# Substitutions in a nanobody against an RlpA-like double-psi beta-barrel protein

The binder covers a surface where a short helix, neighbouring loops and the C-terminal strand of the target come together, exposing aromatic and aliphatic side chains and stretches of backbone. The target is an RlpA-like double-psi beta-barrel domain-containing protein from Helotiales, and the binder is a 112-residue nanobody (VHH).

Target sequence: MTYYEAGLGACGLTNNGTTDKVVALPHVLMGPLSNTNPYCGKTITIKCPSTGKTTTATVVDKCMGCNDYAIDLSNAAFLDLDELAIGRTNATWWFN

Starting binder sequence: EVQLVESGGGLVQAGGSLRLSCVASGIGSSTDDMAWYRQPPGNERDWVATIFRENLLYADSVKGRFTVSRDNAKNTLYLQMNSLEPEDTATYYCWDVLNEIWGQGTLVTVSS

Backbone model:
Amino acid sequence: MTYYEAGLGACGLTNNGTTDKVVALPHVLMGPLSNTNPYCGKTITIKCPSTGKTTTATVVDKCMGCNDYAIDLSNAAFLDLDELAIGRTNATWWFN
Amino acid sequence: EVQLVESGGGLVQAGGSLRLSCVASGIGSSTDDMAWYRQPPGNERDWVATIFRENLLYADSVKGRFTVSRDNAKNTLYLQMNSLEPEDTATYYCWDVLNEIWGQGTLVTVSS
């Protein structure tokens, strides 16, 4: 997992990444639809194996730079799991 | 390269059932993470269901009626469609998530 500055996302919503626990899912999973993406508004649970911490986040964006199934979290969601200074760490996540 | 071939479509009466198959072949093919989409005549392609790791996700319009499954030994994805309605009439496509590949589609027609 990594983190990003949340704002206007692919789901058409604007989010404040300092307060909102939101996530951008990898583009390969979110798929090629030209209409409203069906994954928008779904929630995921994220576990950080190195810290043992968990959080939940709402899907609001598509991560075009994410390889495979990597996810990109708002600062609020990332900070539940680890320090921002780490930049990138492992995550296990699933749909609720 | 990966290829996806759907089959099992046809004409069925409302309230009936069909089972669709999607066979994956080629180097690097798998049925690990896949989805079903459908395109009703004259309309845009819509999401139907996804199998992603241990998660099974369904569109609200099909939840409780459709079941996605896979048989990794046969490299095949299935869609069991029960209680079919005329609104389910569409060409059904499978989608390989990591390879970003569509199948050719199989037509399902539900008559009233």
């Amino acid at each position: 997992m990594t983190y990003y500055e949340a704002g206007l996302g692919a789901c058409g919503l604007t989010n404040n990444g300092t307060t909102d626990k939101v996530v951008a899912l990898p583009h390969v999973l979110m798929g090629p639809l030209s209409n409203t993406n069906p994954y928008c508004g779904k929630t995921i649970t994220i576990k950080c194996p190195s810290t043992g911490k968990t959080t939940t986040a709402t899907v609001v964006d598509k991560c075009m730079g994410c390889n495979d199934y990597a996810i990109d979290l708002s600062n609020a969601a990332f900070l539940d799991l680890d320090e921002l200074a780490i930049g990138r760490t492992n995550a296990t996540w699933w749909f609720n | 390269e990966v290829q996806l071939v759907e089959s099992g479509g046809g004409l069925v009466q409302a309230g009936g059932s069909l089972r669709l198959s999607c066979v994956a072949s080629g180097i690097g093919s798998s049925t690990d993470d896949m989805a079903w989409y459908r395109q009703p005549p004259g309309n845009e392609r819509d999401w139907v269901a996804t199998i992603f790791r241990e998660n099974l996700l369904y569109a609200d319009s099909v939840k409780g009626r459709f079941t996605v499954s896979r048989d990794n030994a046969k490299n095949t994805l299935y869609l069991q469609m029960n209680s079919l309605e005329p609104e389910d009439t569409a060409t059904y496509y499978c989608w390989d998530v990591l390879n970003e590949i569509w199948g050719q589609g199989t037509l399902v027609t539900v008559s009233s």

All structures and binding outcomes here are computational predictions, and none comes from an assay. Residues are numbered sequentially along each chain, without an antibody numbering scheme. Each step modifies the running best, initially the starting design, and is compared with it.

## Step 1: F52T and E100L

With F52T and E100L, the complex is predicted to form less readily. In the starting binder, F52 of CDR2 lies against target L29, Y69, W93 and F95, and E100 of CDR3 touches target V28. The variant cannot be placed reliably. Threonine probably covers less of that hydrophobic patch than a ring does, but the two substitutions are not separated. Neither is kept.

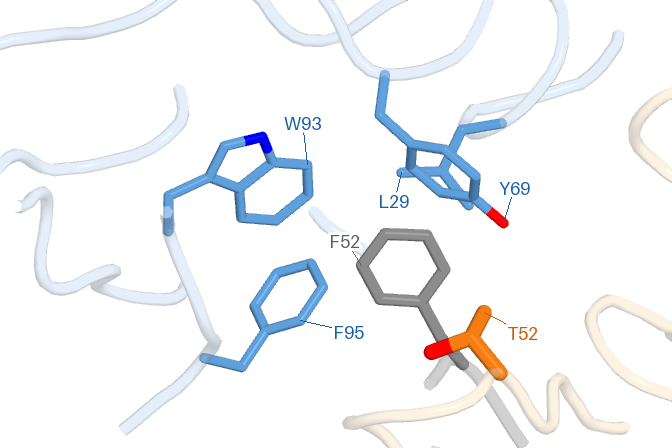
F52T beside target L29, Y69, W93 and F95, with the old side chain gray, the new one orange and target residues blue. The close-ups each come from a single predicted structure, whose polar contacts are dashed; the text goes by what most predictions agree on, which may be fewer bonds.

## Step 2: V97D

The predicted effect of V97D on affinity is strongly detrimental. Binder V97, in CDR3, sits among target V28, L29 and Y69, and no dependable binding arrangement emerges with aspartate. Burying a carboxylate among these largely nonpolar groups is likely to be costly. Valine stays.

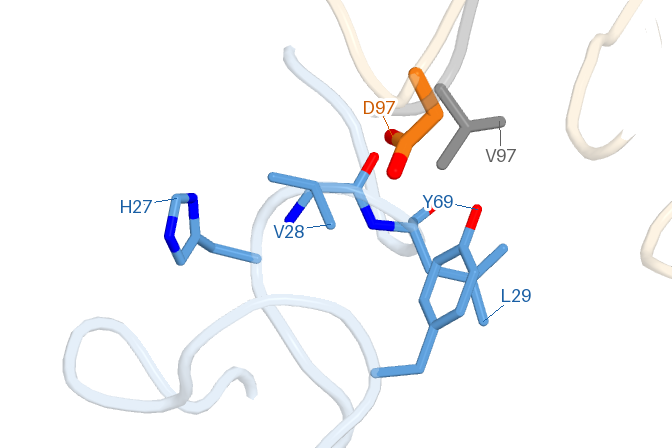
V97D, laid onto the earlier design's pose, with target H27, V28, L29 and Y69.

## Step 3: D33T and V97F

The D33T/V97F variant's modelled binding parallels that of the running best. In CDR1, T33 keeps the hydrogen bond that D33 makes to target Y69 but loses the packing. Binder F97 retains target L29 and exchanges V28 and Y69 for G31 and Y39. Elsewhere, binder Y37 gains contact with target P32, while binder R53 loses its hydrogen bond to the target W93 backbone. Gains and losses may offset each other, and the pair is not retained.

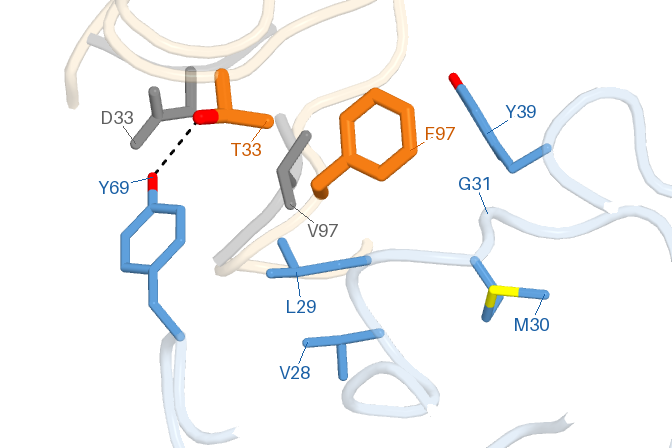
V97F and D33T with target V28, L29, G31, Y39 and Y69.

## Step 4: D33N

For D33N, the prediction is essentially no change from the running best. Asparagine preserves both the hydrogen bond and the packing with target Y69, suggesting that the charge is dispensable here. Binder F52 loses contact with target F95, binder V97 with target V28, and binder R53 with the target W93 backbone, at no evident cost. D33 stays.

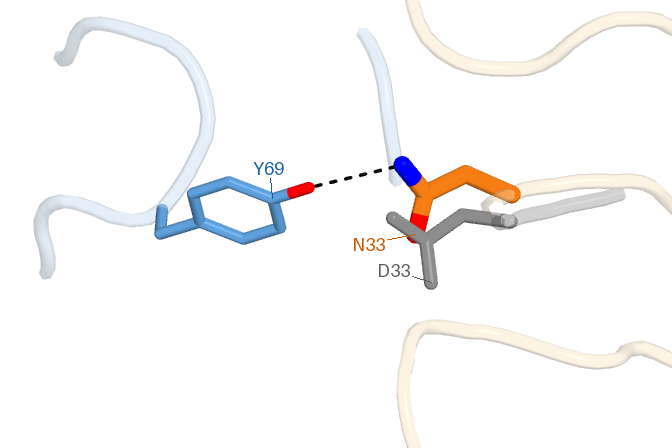
D33N next to target Y69.

## Step 5: N55L

The interaction between the target and the N55L variant is expected to suffer. Binder N55, in CDR2, rests against target F95 and hydrogen-bonds to its backbone. The variant's placement is uncertain, but a leucine side chain cannot form hydrogen bonds and probably suits this exposed backbone less well. N55L is dropped.

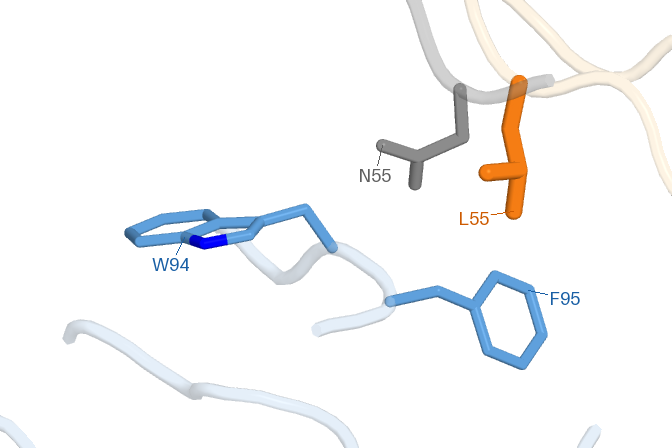
N55L beside target W94 and F95.

## Step 6: N55I and E100Q

Variant N55I/E100Q is predicted to be affinity-lowering. Isoleucine removes the polar group beside the target F95 backbone, while glutamine removes the charge near target V28 with little change in size. The new contacts cannot be assigned reliably. The result resembles that of N55L, although E100Q may contribute, and neither substitution is kept.

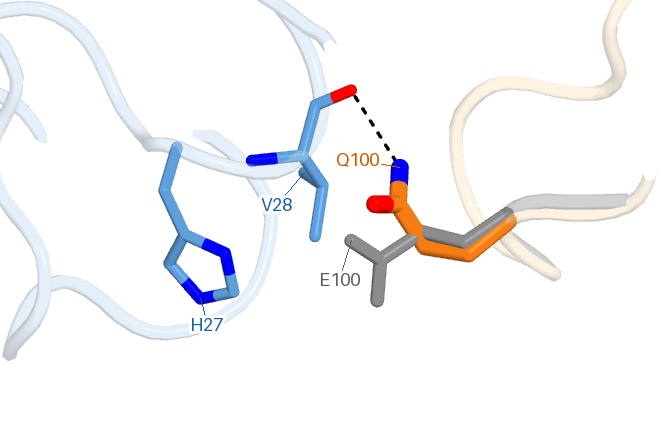
E100Q beside target H27 and V28.

## Step 7: N55V and L57D

If the binder takes on N55V and L57D, the complex is expected to form less readily. Binder L57, in CDR2, lies against target Y39 and F95. No convincing model of the variant complex emerges. A charge facing these rings and a nonpolar valine facing the target F95 backbone are both plausible liabilities. The running best stands.

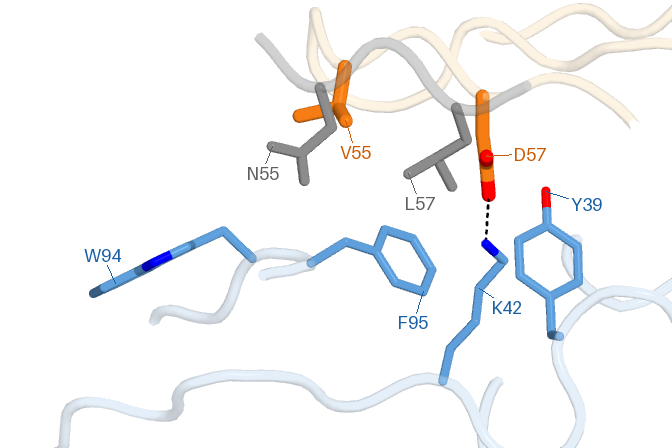
L57D and N55V with target Y39, K42, W94 and F95.

## Step 8: N55M and W95G

The computed effect of N55M with W95G on affinity is detrimental. Methionine is a poor hydrogen-bond partner for the target F95 backbone, and glycine removes the CDR3 indole that covers target P32 while probably loosening the loop. With the variant's position unresolved, either change could be responsible. Both are discarded.

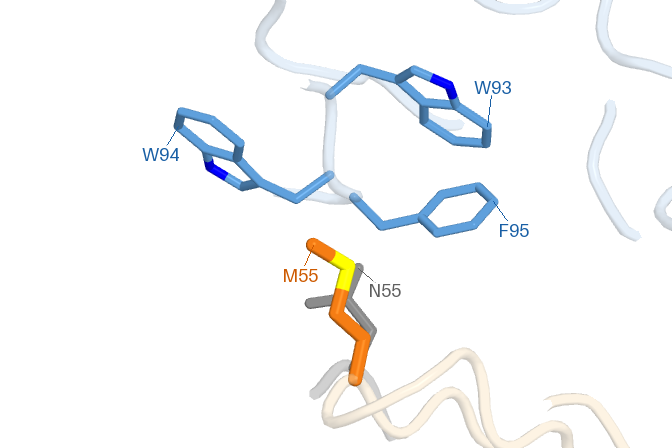
N55M, laid onto the earlier design's pose, with target W93, W94 and F95.

## Step 9: N55D and V97I

In predicted binding, the N55D/V97I variant outperforms the running best. Binder D55 keeps the packing and backbone hydrogen bond with target F95, and binder I97 still meets target V28, L29 and Y69. The adjacent binder L98 gains contact with target D68.

Aspartate retains the shape and hydrogen-bond accepting ability of asparagine, while the extra carbon of isoleucine may fill the nonpolar site more fully. Neither can be credited alone, and both enter the running best.

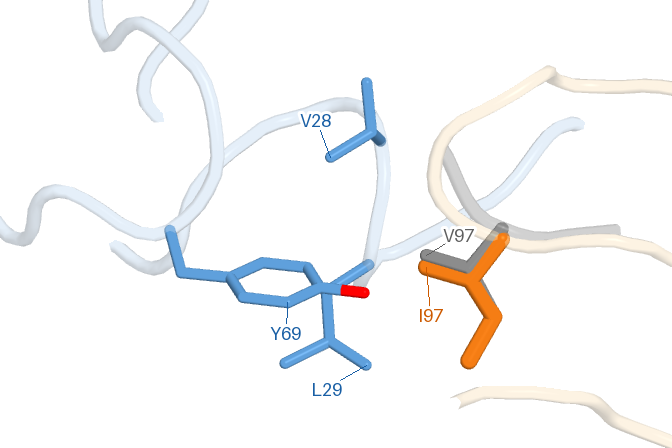
V97I with target V28, L29 and Y69.

## Step 10: T50I and L57S

For T50I with L57S, the prediction is a large regression from the running best. Both CDR2 positions address target Y39: T50 hydrogen-bonds to it, and L57 lies against it and target F95. The variant has no reliable placement. Isoleucine lacks the hydroxyl and serine offers little nonpolar surface, so both interactions are probably compromised. Neither substitution is kept.

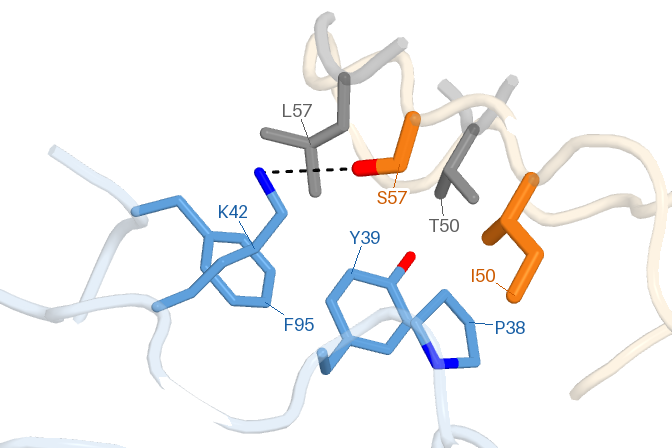
L57S and T50I with target P38, Y39, K42 and F95.

## Step 11: I97Y and E100Y

The modelled interaction suffers greatly with I97Y and E100Y. Large rings replace the CDR3 isoleucine among target V28, L29 and Y69 and the glutamate beside target V28. Crowding against the helix or burial of a hydroxyl could be responsible, but the complex is too uncertain to show which. The pair is dropped.

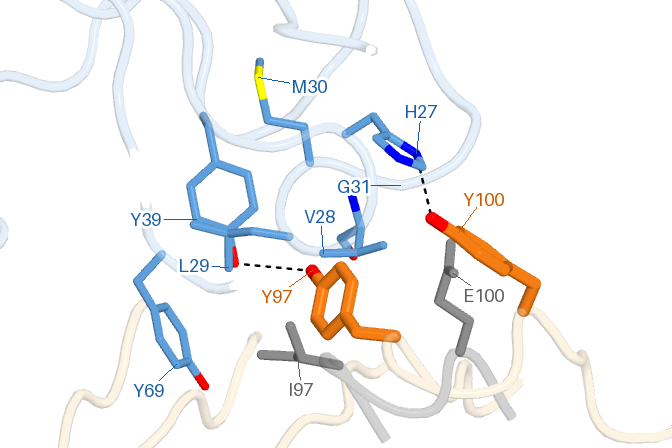
I97Y and E100Y with target V28, L29, G31, Y39 and Y69.

## Step 12: L98P

L98P is predicted to be affinity-enhancing. Binder L98, in CDR3, lies against target D68 and Y69, whereas P98 only grazes target V28 and Y69, so the contacts do not explain the gain. Proline restricts backbone rotation and may hold the loop in a shape suited to binding. L98P joins the running best.

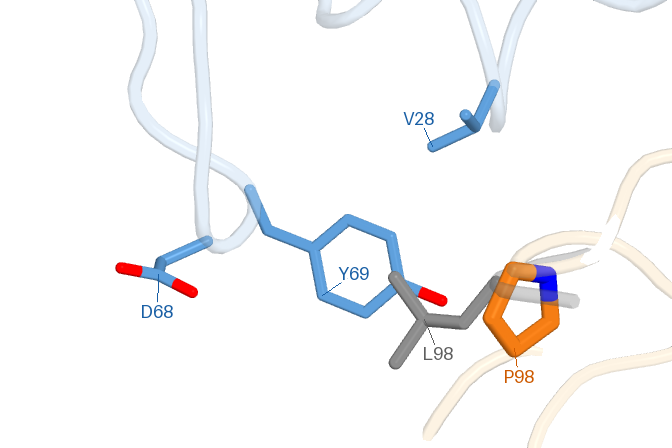
L98P with target V28, D68 and Y69.

## Step 13: I97P

With I97P, the complex is predicted to form far less readily. The isoleucine that meets target V28, L29 and Y69 is lost, and no trustworthy arrangement remains. Proline reaches less far, lacks a backbone NH and, directly before binder P98, may distort CDR3. I97 stays.

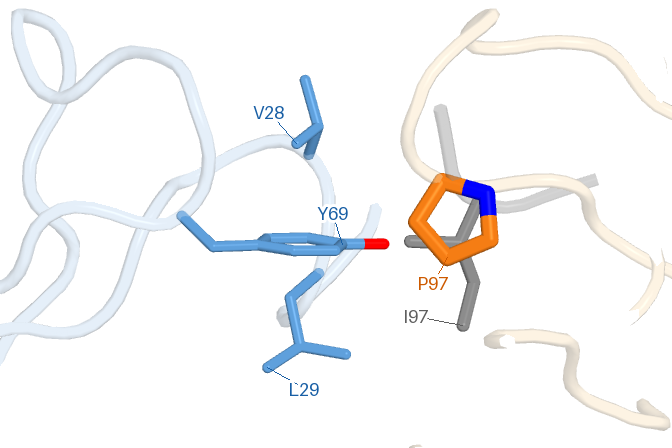
I97P with target V28, L29 and Y69.

## Step 14: R53G and E100K

The expected effect of R53G with E100K on affinity is strongly detrimental. In CDR2, R53 hydrogen-bonds to the target W93 backbone, whereas G53 makes no persistent contact. Binder K100 still touches target V28 and adds a hydrogen bond to target H27, but binder I97 loses target V28 and Y69. The new bond apparently cannot offset the losses in both loops, though the share of each substitution is unknown. Neither is kept.

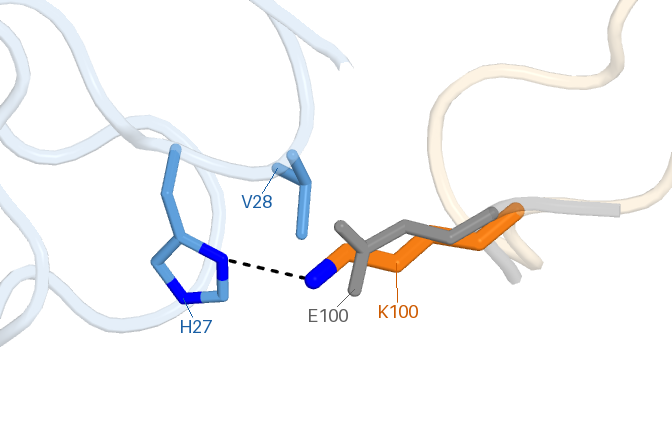
E100K beside target H27 and V28.

## Step 15: F52Y and E100Y

The F52Y/E100Y variant's computed binding surpasses that of the running best. Binder Y52 remains against target L29, Y69 and W93 but no longer reaches F95. Where E100 meets only target V28, Y100 also covers target G31 and P32 and hydrogen-bonds to the G31 backbone. Binder R53 gains packing with target W93, while binder I97 loses target Y69.

The wider reach of Y100 is a plausible source of the gain, although no variant isolates it. Its acceptance here suggests that the difficulty in step 11 involves I97Y, alone or in combination. F52Y and E100Y are both carried forward.

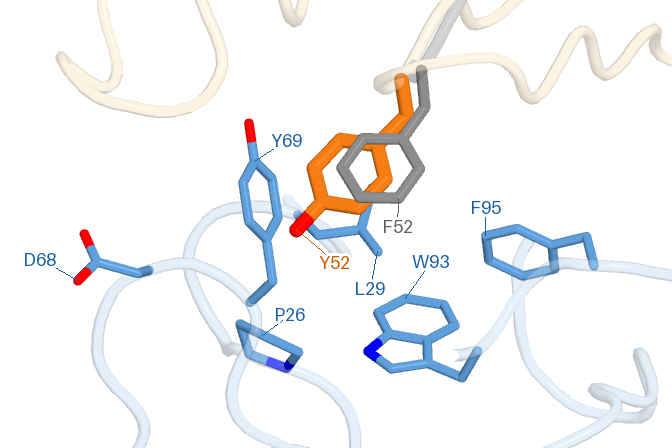
F52Y with target P26, L29, D68, Y69, W93 and F95.

## Step 16: D33S and D55S

D33S with D55S marks a large predicted regression from the running best. Binder S33 keeps the hydrogen bond to target Y69 but not the packing. Binder D55, by now resting on target W94 and F95, gives way to a serine that merely brushes them and lacks the bond to the F95 backbone. Binder R53 loses its bond and packing with target W93, although binder Y52 gains a hydrogen bond to the target D68 backbone.

Since similar packing at binder position 33 is lost without net harm in step 3, detachment from the target strand is the likelier cause. Both aspartates stay.

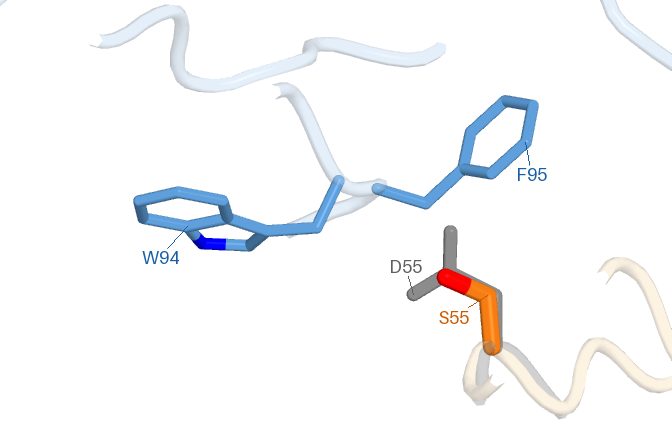
D55S beside target W94 and F95.

## Step 17: L57V

The interaction is predicted to suffer severely with L57V. Binder L57 contacts target Y39 and F95, and the valine variant cannot be positioned with confidence. Valine is also hydrophobic but is shorter and branches nearer the backbone, which suggests that reach and shape matter here. L57 stays.

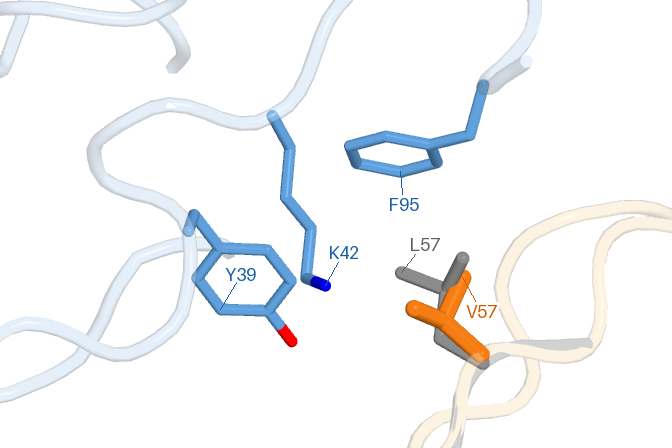
L57V with target Y39, K42 and F95.

## The design with F52Y, N55D, V97I, L98P and E100Y

The overall best design comes from step 15. Its predicted binding is far better than that of the starting design, and its interface is modelled with moderate confidence.

Final binder sequence: EVQLVESGGGLVQAGGSLRLSCVASGIGSSTDDMAWYRQPPGNERDWVATIYREDLLYADSVKGRFTVSRDNAKNTLYLQMNSLEPEDTATYYCWDIPNYIWGQGTLVTVSS

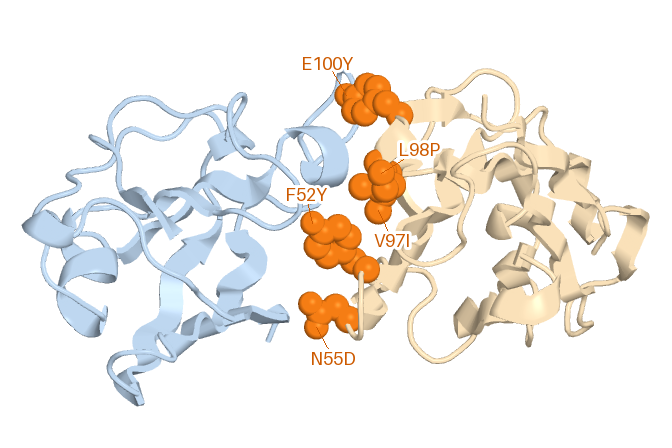
The whole final complex, with the target pale blue, the binder pale orange and side chains that differ from the start as orange spheres.

## What the predictions favor

In CDR2, the predictions favor an aromatic ring at 52 against target L29, Y69 and W93, and leucine at 57 against target Y39 and F95. Hydrogen bonds surround this core, linking binder R53 to the target W93 backbone, aspartate or asparagine at binder 55 to the target F95 backbone, and binder T50 to target Y39. In CDR1, position 33 tolerates aspartate, asparagine or threonine as a partner for target Y69.

In CDR3, they favor a branched aliphatic residue at 97 against target V28 and L29, proline at 98, and tyrosine at 100 across target V28, G31 and P32. Binder W95 and W102 cover target P32, binder Y37 meets target L33, and binder W47 meets target P38 and K42. The framework residues among these are untested, and many of the other preferences rest on paired substitutions.

Single substitutions argue against aspartate or proline at binder 97, leucine at 55 and valine at 57. Paired ones add, less certainly, a warning against other nonpolar residues or serine at 55, polar residues at 57, tyrosine at 97, isoleucine at 50, and removal of the large side chains at 52, 53 and 95.